# Editing a minibinder against an expansin-like EG45 domain

The target was an expansin-like EG45 domain-containing protein from leotiomyceta.

Target sequence: MRYLLTTLVVAALGTIATAASGKATFYGGNLSGGTCSFTGYSLPSGIYGTAFSGAQWNNAAQCGACVSVTGPNGRTIKAMVVDQCPECEAGHFDLFQDAFTQLADISMGIIDITWDWTPCGITSPLVLKNKEGTSRWWFSMQVMNANEPVSKLEVSTDGGGTWQGTTRQPYNFFEKSSGFGQDVVDVRVTGQSGRTLIVRNVGTSSGSRITASSNL

Starting binder: MSELEKLEEQIKELVRLINIIAQLYENSGTEELKDRKSGREKHLLNLVKKYKELDPDVKIKVKDNILSVKAKGLKVKVELDEENLESFEKEVF

The predicted pose of the binder on its target:
Amino acid sequence: MRYLLTTLVVAALGTIATAASGKATFYGGNLSGGTCSFTGYSLPSGIYGTAFSGAQWNNAAQCGACVSVTGPNGRTIKAMVVDQCPECEAGHFDLFQDAFTQLADISMGIIDITWDWTPCGITSPLVLKNKEGTSRWWFSMQVMNANEPVSKLEVSTDGGGTWQGTTRQPYNFFEKSSGFGQDVVDVRVTGQSGRTLIVRNVGTSSGSRITASSNL
Amino acid sequence: MSELEKLEEQIKELVRLINIIAQLYENSGTEELKDRKSGREKHLLNLVKKYKELDPDVKIKVKDNILSVKAKGLKVKVELDEENLESFEKEVF
């Protein structure tokens, strides 16, 4: 049977997400030294940097999230959360200066914005970074360059038969204080959307980086 | 809203942010908070200069590191860093 198409619809599209209201300020920016700990990371082309509200920081949950920000001149930019603005209230972004100047003259100091979370649109693979000190006896790993903020990171020591959790730290690493007992593990990254990516044969050596084959 | 009224709202918001940073600094004392506060102070002081251009009758006073700005639609006081205030006083007074 059938071709009876239900053209169904699409009623689901068009959730008219009313963009949130907020404020933007600016500062000189801090990518490598920012609260997300993205040391040695470069922002992808077309994506600016920002600090995000301390009131909404939520244990670095939004590190690496991209935001669409529209300023008073009607222009819209995309920025990635890489730092915290501890004095900022809900809906306040402290943009890197080059991002702010797309939306307003810097003499304005503070502007009204509208904003919404958005996929980053990154086409290159995500990167797993072992923190200095990572070993089979202490595990700490960060995800960089992900298309969306990461909600959890899990590890398998049995070829994907079972998955063990980690704990997100306020400096945006996922840790297991006992380690996993192996020099090489499999890693499962879950984004806030629920999408997952499995990276196999990941070394757990201090300071090393592993480039995945794809992204979320 | 007029240009002057928008500037009044911006000045009030920057004063609020500066006061929040000052409270956070008393608790943790980091260089990052000190640098953030100094940057916000410089932005505030630039807005106050712009306010004076639009309303020359505004009353601006600095005493004991407290900046006071008084006009019909604006009454704020805020403690600022001495170095930033010294630079501002040379330009305004």

All structures and effects on binding below are a model's predictions, plausible but not measured.

## 1. N46F

Predicted binding to the target, given N46F, dropped. N46, on the binder's second helix, had made no lasting contact, while the new ring lay against target S107. Elsewhere, binder Q10 stopped packing against target I110, and binder L17 left target H92. The added contact may not have repaid these losses, and the starting design remained the running best.

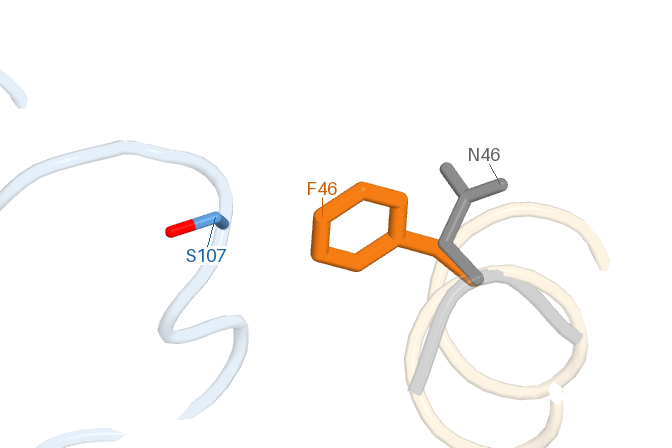
N46F near target S107, with the old side chain in gray, the new one in orange and the target in blue. Throughout, dashed lines are the polar contacts of just the one model drawn; the description keeps to bonds found in a majority of the models.

## 2. R40Q

In the model, R40Q left the binder far worse at binding. R40, on the second helix, had formed salt bridges with target E87 and D94, and had packed against and hydrogen-bonded to target T25. The mutant could not be placed reliably on the target. Glutamine is shorter and neutral, so it probably could not serve this acidic patch.

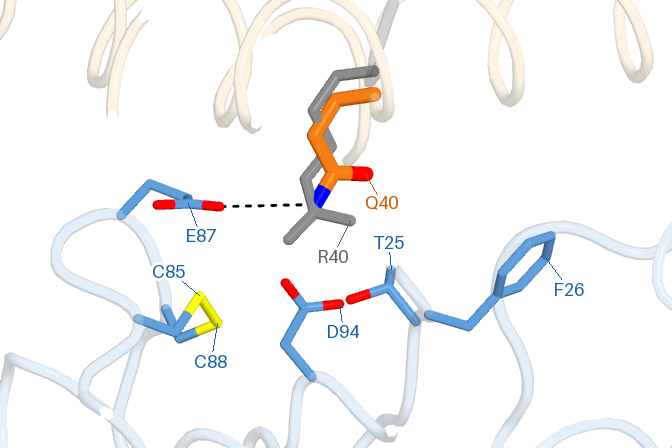
R40Q with target T25, E87 and D94.

## 3. L24V+H43Y

L24V+H43Y made the binder bind far worse, according to the prediction. Binder L24, on the first helix, had rested on target P86, and binder H43, on the second, on target F26. No trustworthy arrangement emerged for the mutant. Valine's shorter reach or tyrosine's bulk could have been responsible, but the pair did not separate them.

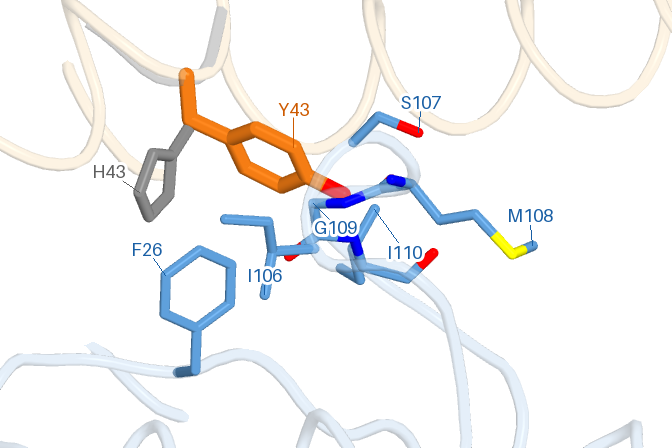
H43Y near target F26, M108 and G109, with the mutant laid onto the earlier pose.

## 4. R16M+R36Y

With R16M+R36Y, the model suggested, binding would probably be compromised. On the binder's first helix, R16 had formed a salt bridge with target E89, whereas M16 found no stable partner. On the second, R36 had paired with target E87 and D94 and lain against C85 and P86. The binder docked differently, with Y36 hydrogen-bonding to target T25 and touching H92. Removing positive charge opposite acidic residues was a plausible cause, though neither edit was tested alone.

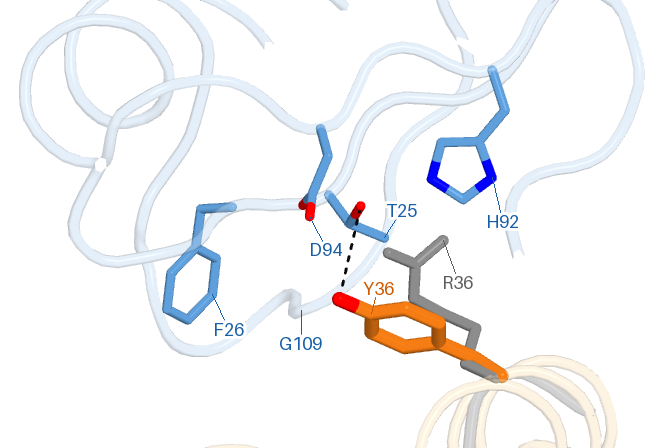
R36Y with target T25, H92 and D94, the old binder laid onto the new pose.

## 5. L17S+L33I

Given L17S+L33I, computed binding fell sharply. Binder L17, on the first helix, had packed against target E87 and H92, while binder L33, on the second, had only grazed target P86. In the mutant's altered pose, S17 and I33 merely brushed target Y27 and I110, respectively. Small, polar serine may have removed needed packing, but L33I could also have contributed.

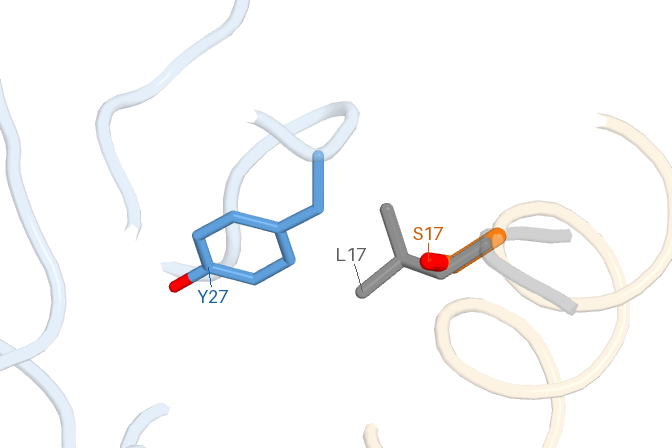
L17S near target Y27, the old binder laid onto the new pose.

## 6. R40S

In this model, R40S appeared to leave the binder much worse at binding. As with glutamine, no dependable complex was found. Serine has neither the charge nor the length that had let binder R40 span target T25, E87 and D94. Together, the two replacements suggested that this arginine anchored the interface.

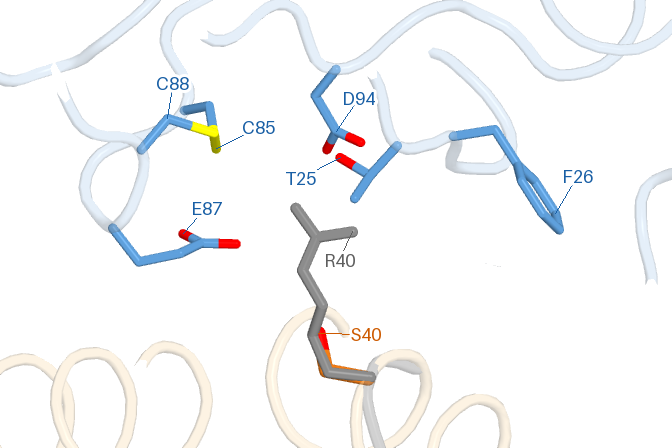
R40S with target T25, E87 and D94, the mutant laid onto the earlier pose.

## 7. I21Y+L47M

I21Y+L47M was predicted to make the binder bind worse. Binder I21, on the first helix, had lain against target E87. In a changed pose, Y21 instead packed on target T25, F26 and G109 and hydrogen-bonded to the backbones of F26 and G109. On the binder's second helix, M47 lost the hold that L47 had on target M108. The ring may not have fitted beside E87, although the methionine's share was unknown.

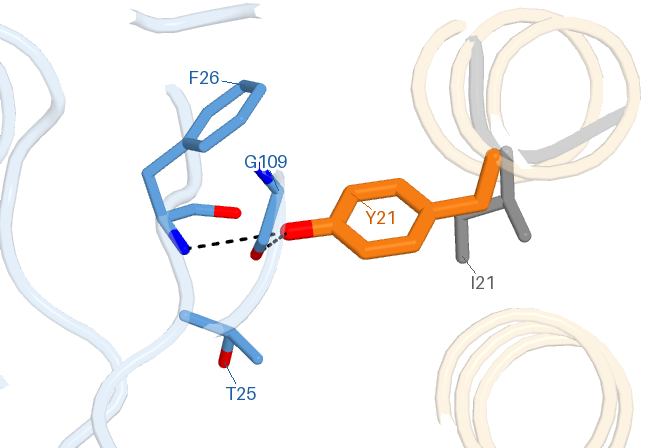
I21Y with target T25, F26 and G109, the old binder laid onto the new pose.

## 8. E13T+H43Q

If E13T+H43Q were made, modelled binding would probably improve. On the binder's first helix, T13 kept the packing that E13 had against target K23 and I110. Binder Q43 exchanged histidine's packing on target F26 for a hydrogen bond to that residue's backbone and contact with target G109.

Binder E9 gained a salt bridge with target K23, though it also came near the like-charged target D112, and binder L17 shifted from target H92 to E89. A flexible amide may suit exposed backbone, and threonine may have freed K23 for E9, but neither edit could claim the gain alone. Both were carried forward in the new running best.

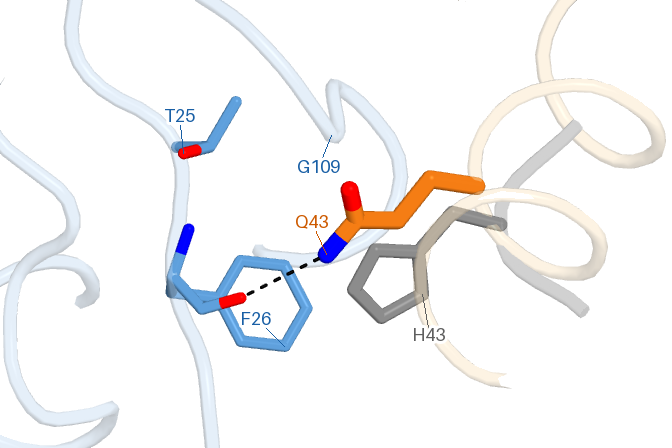
H43Q with target T25, F26 and G109.

## 9. L17M

Predicted binding, given L17M, stayed about level. Binder L17 had packed against target E87 and E89, whereas M17 touched E87 and H92. Binder E9 also moved clear of target D112. Methionine, similarly sized and nonpolar, seemed to trade one contact for a comparable one, and leucine was retained.

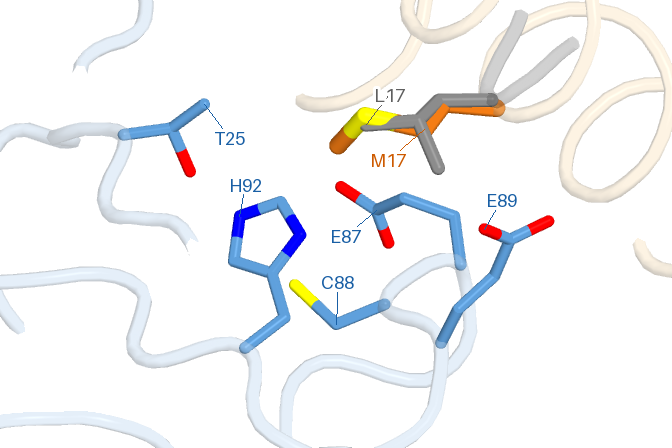
L17M with target E87, E89 and H92.

## 10. E9K

The model indicated that E9K left the binder worse at binding. Binder K9, on the first helix, made no persistent contact. Reversing the charge removed the repulsion from target D112 but also the salt bridge with target K23, which apparently mattered more.

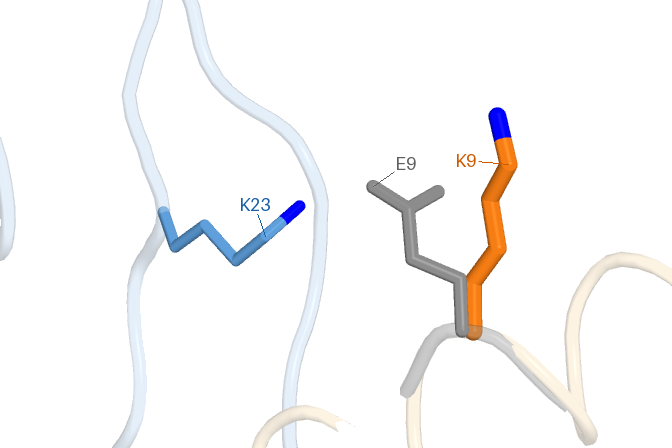
E9K beside target K23.

## 11. L14W+I20M

L14W+I20M, both on the first helix, made the binder bind far worse in the prediction. Binder L14 had packed against target I110, while W14 lay against target T25 and G109. Binder M20 touched target E87, as I20 had. Binder L33 gained contact with target P86, but binder E9 lost its salt bridge with target K23, and binder Q10 its hydrogen bond to the target I110 backbone. The large indole may have pushed this stretch of helix away, though its effect was not isolated.

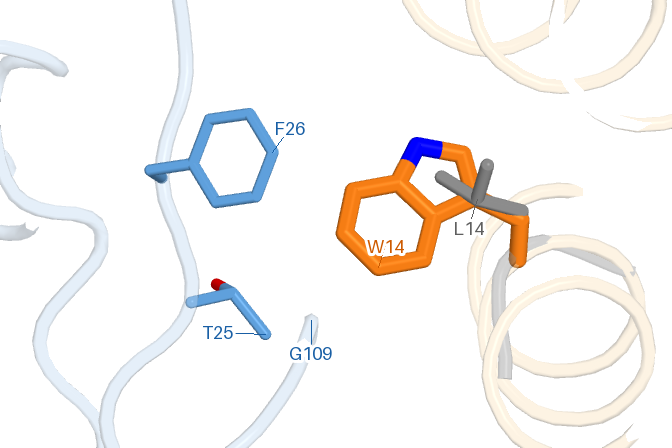
L14W with target T25, F26 and G109, the old binder laid onto the new pose.

## 12. I21V

With I21V, binding was expected to improve. Binder V21 touched target E87 just as isoleucine had, and the differences lay elsewhere. Binder K6 gained a salt bridge with target D112, and binder R36 gained one with target D83 along with packing against Y27, while binder R40 stopped packing on target T25. The smaller side chain may have let the helices settle more favorably, consistent with the setback when tyrosine occupied this position. This mutant became the running best.

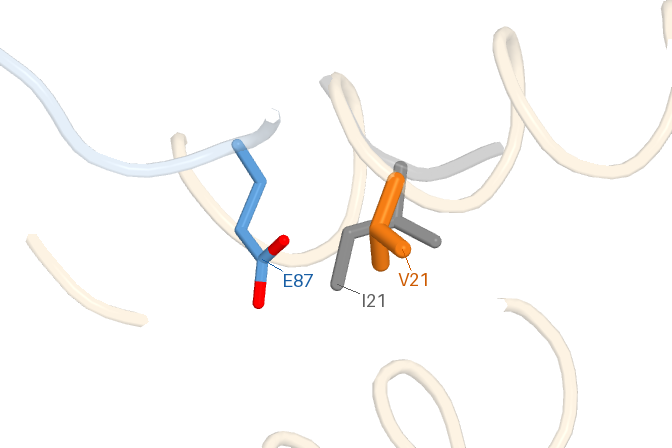
I21V beside target E87.

## 13. R36K

Given R36K, computed binding declined. Binder R36 had paired with target D83, E87 and D94, hydrogen-bonded to the Q84 backbone, and packed against Y27, C85, P86 and E87. K36 held only E87 and D94. Among smaller shifts, binder K50 lost a hydrogen bond to the target S107 backbone. Charge alone seemed insufficient, probably because arginine's broad, flat guanidinium group can engage more partners at once.

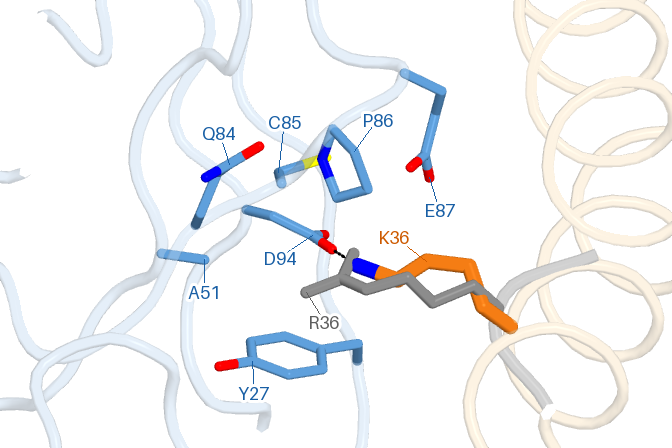
R36K with target Y27, Q84, C85, P86, E87 and D94.

## 14. Q10Y

In the model, Q10Y left the binder better at binding. Binder Q10, on the first helix, had packed against target I110 and hydrogen-bonded to its backbone. Y10 spread across target K23, M108, I110, I111 and D112, hydrogen-bonding to the backbone and side chain of D112. Binder L47 and K50 also picked up contact with target M108, though K50 lost its bond to the target S107 backbone. A ring tipped with a hydroxyl seemed well matched to this partly nonpolar, partly charged surface, and Y10 joined the running best.

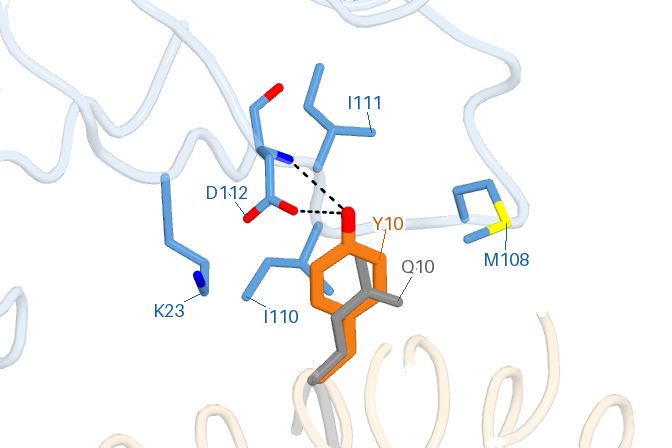
Q10Y with target K23, M108, I110, I111 and D112.

## 15. L17Y

L17Y was predicted to make the binder bind about as before. Binder Y17 kept leucine's contacts with target E87 and E89, added C88 and H92, and hydrogen-bonded to H92 and the E89 backbone. Binder R40 regained target T25, while binder R36 stopped packing against target E87. The contacts did not explain why this richer set brought no clear gain, and L17 stayed.

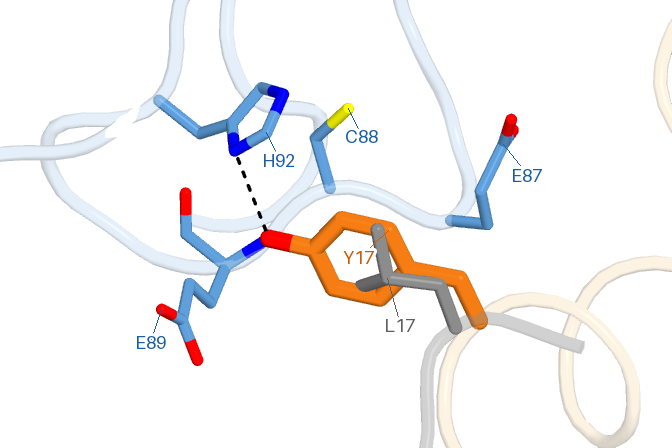
L17Y with target E87, C88, E89 and H92.

## 16. L24Q

If L24Q were made, modelled binding would probably be little changed. Binder Q24 lay against target P86, as leucine had, and added a hydrogen bond to its backbone. Binder R40 also bonded to target T25. The new bonds may only have offset the cost of drawing polar groups out of water. The edit was not kept.

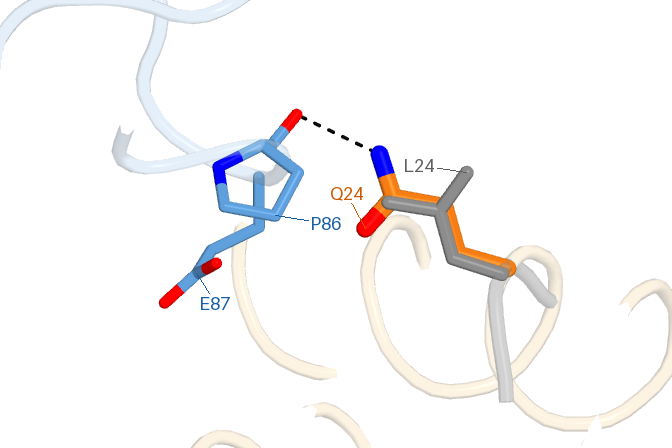
L24Q with target P86 and E87.

## 17. L47F

Predicted binding, given L47F, dropped. Binder L47 had packed against target M108, but F47 lay against target S107 instead. Binder Y10 lost contact with target K23 and M108, although it reached G109, and binder K6 now touched M108. Like methionine earlier, phenylalanine did not hold M108, suggesting that leucine's shape fitted better. L47 was retained.

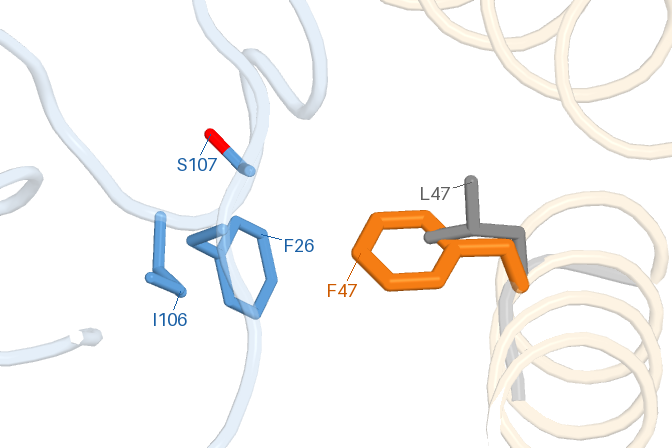
L47F with target F26, I106 and S107, the old binder laid onto the new pose.

## The overall best

The best design carried Q10Y+E13T+I21V+H43Q. It was predicted to bind far better than the starting design, with a confidently modelled interface.

Final binder: MSELEKLEEYIKTLVRLINIVAQLYENSGTEELKDRKSGREKQLLNLVKKYKELDPDVKIKVKDNILSVKAKGLKVKVELDEENLESFEKEVF

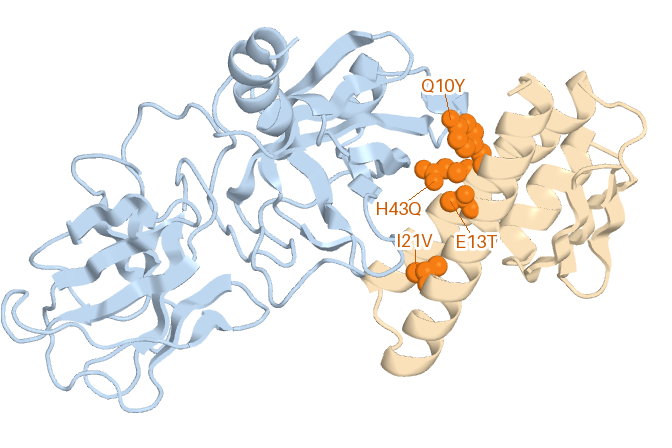
The final complex, with the target in pale blue, the binder in pale orange and the changed side chains as orange spheres.

## What this target wants from a binder

Above all, the predictions favored arginines at binder positions 36 and 40, facing target E87 and D94, with R36 also reaching D83. At the strand running from target I110 to D112, they favored tyrosine at binder position 10, supported by E9 pairing with target K23 and K6 with target D112. Binder T13 and Q43 were favored as a pair, the threonine against target K23 and I110 and the glutamine at the target F26 backbone.

Modest nonpolar side chains suited the remaining packing: valine at binder position 21 beside target E87, and leucines at 14 and 47 against target I110 and M108. Binder position 17 accepted leucine, methionine or tyrosine, and position 24 accepted leucine or glutamine, so extra hydrogen bonds did not guarantee a predicted gain.

The predictions argued against replacing either arginine, even with lysine at binder position 36, against lysine at 9, and against phenylalanine at 46 or 47. Large rings at 14, 21 and 43, serine at 17, valine at 24 and the loss of R16 opposite target E89 also looked unfavorable, though each was seen only alongside another edit.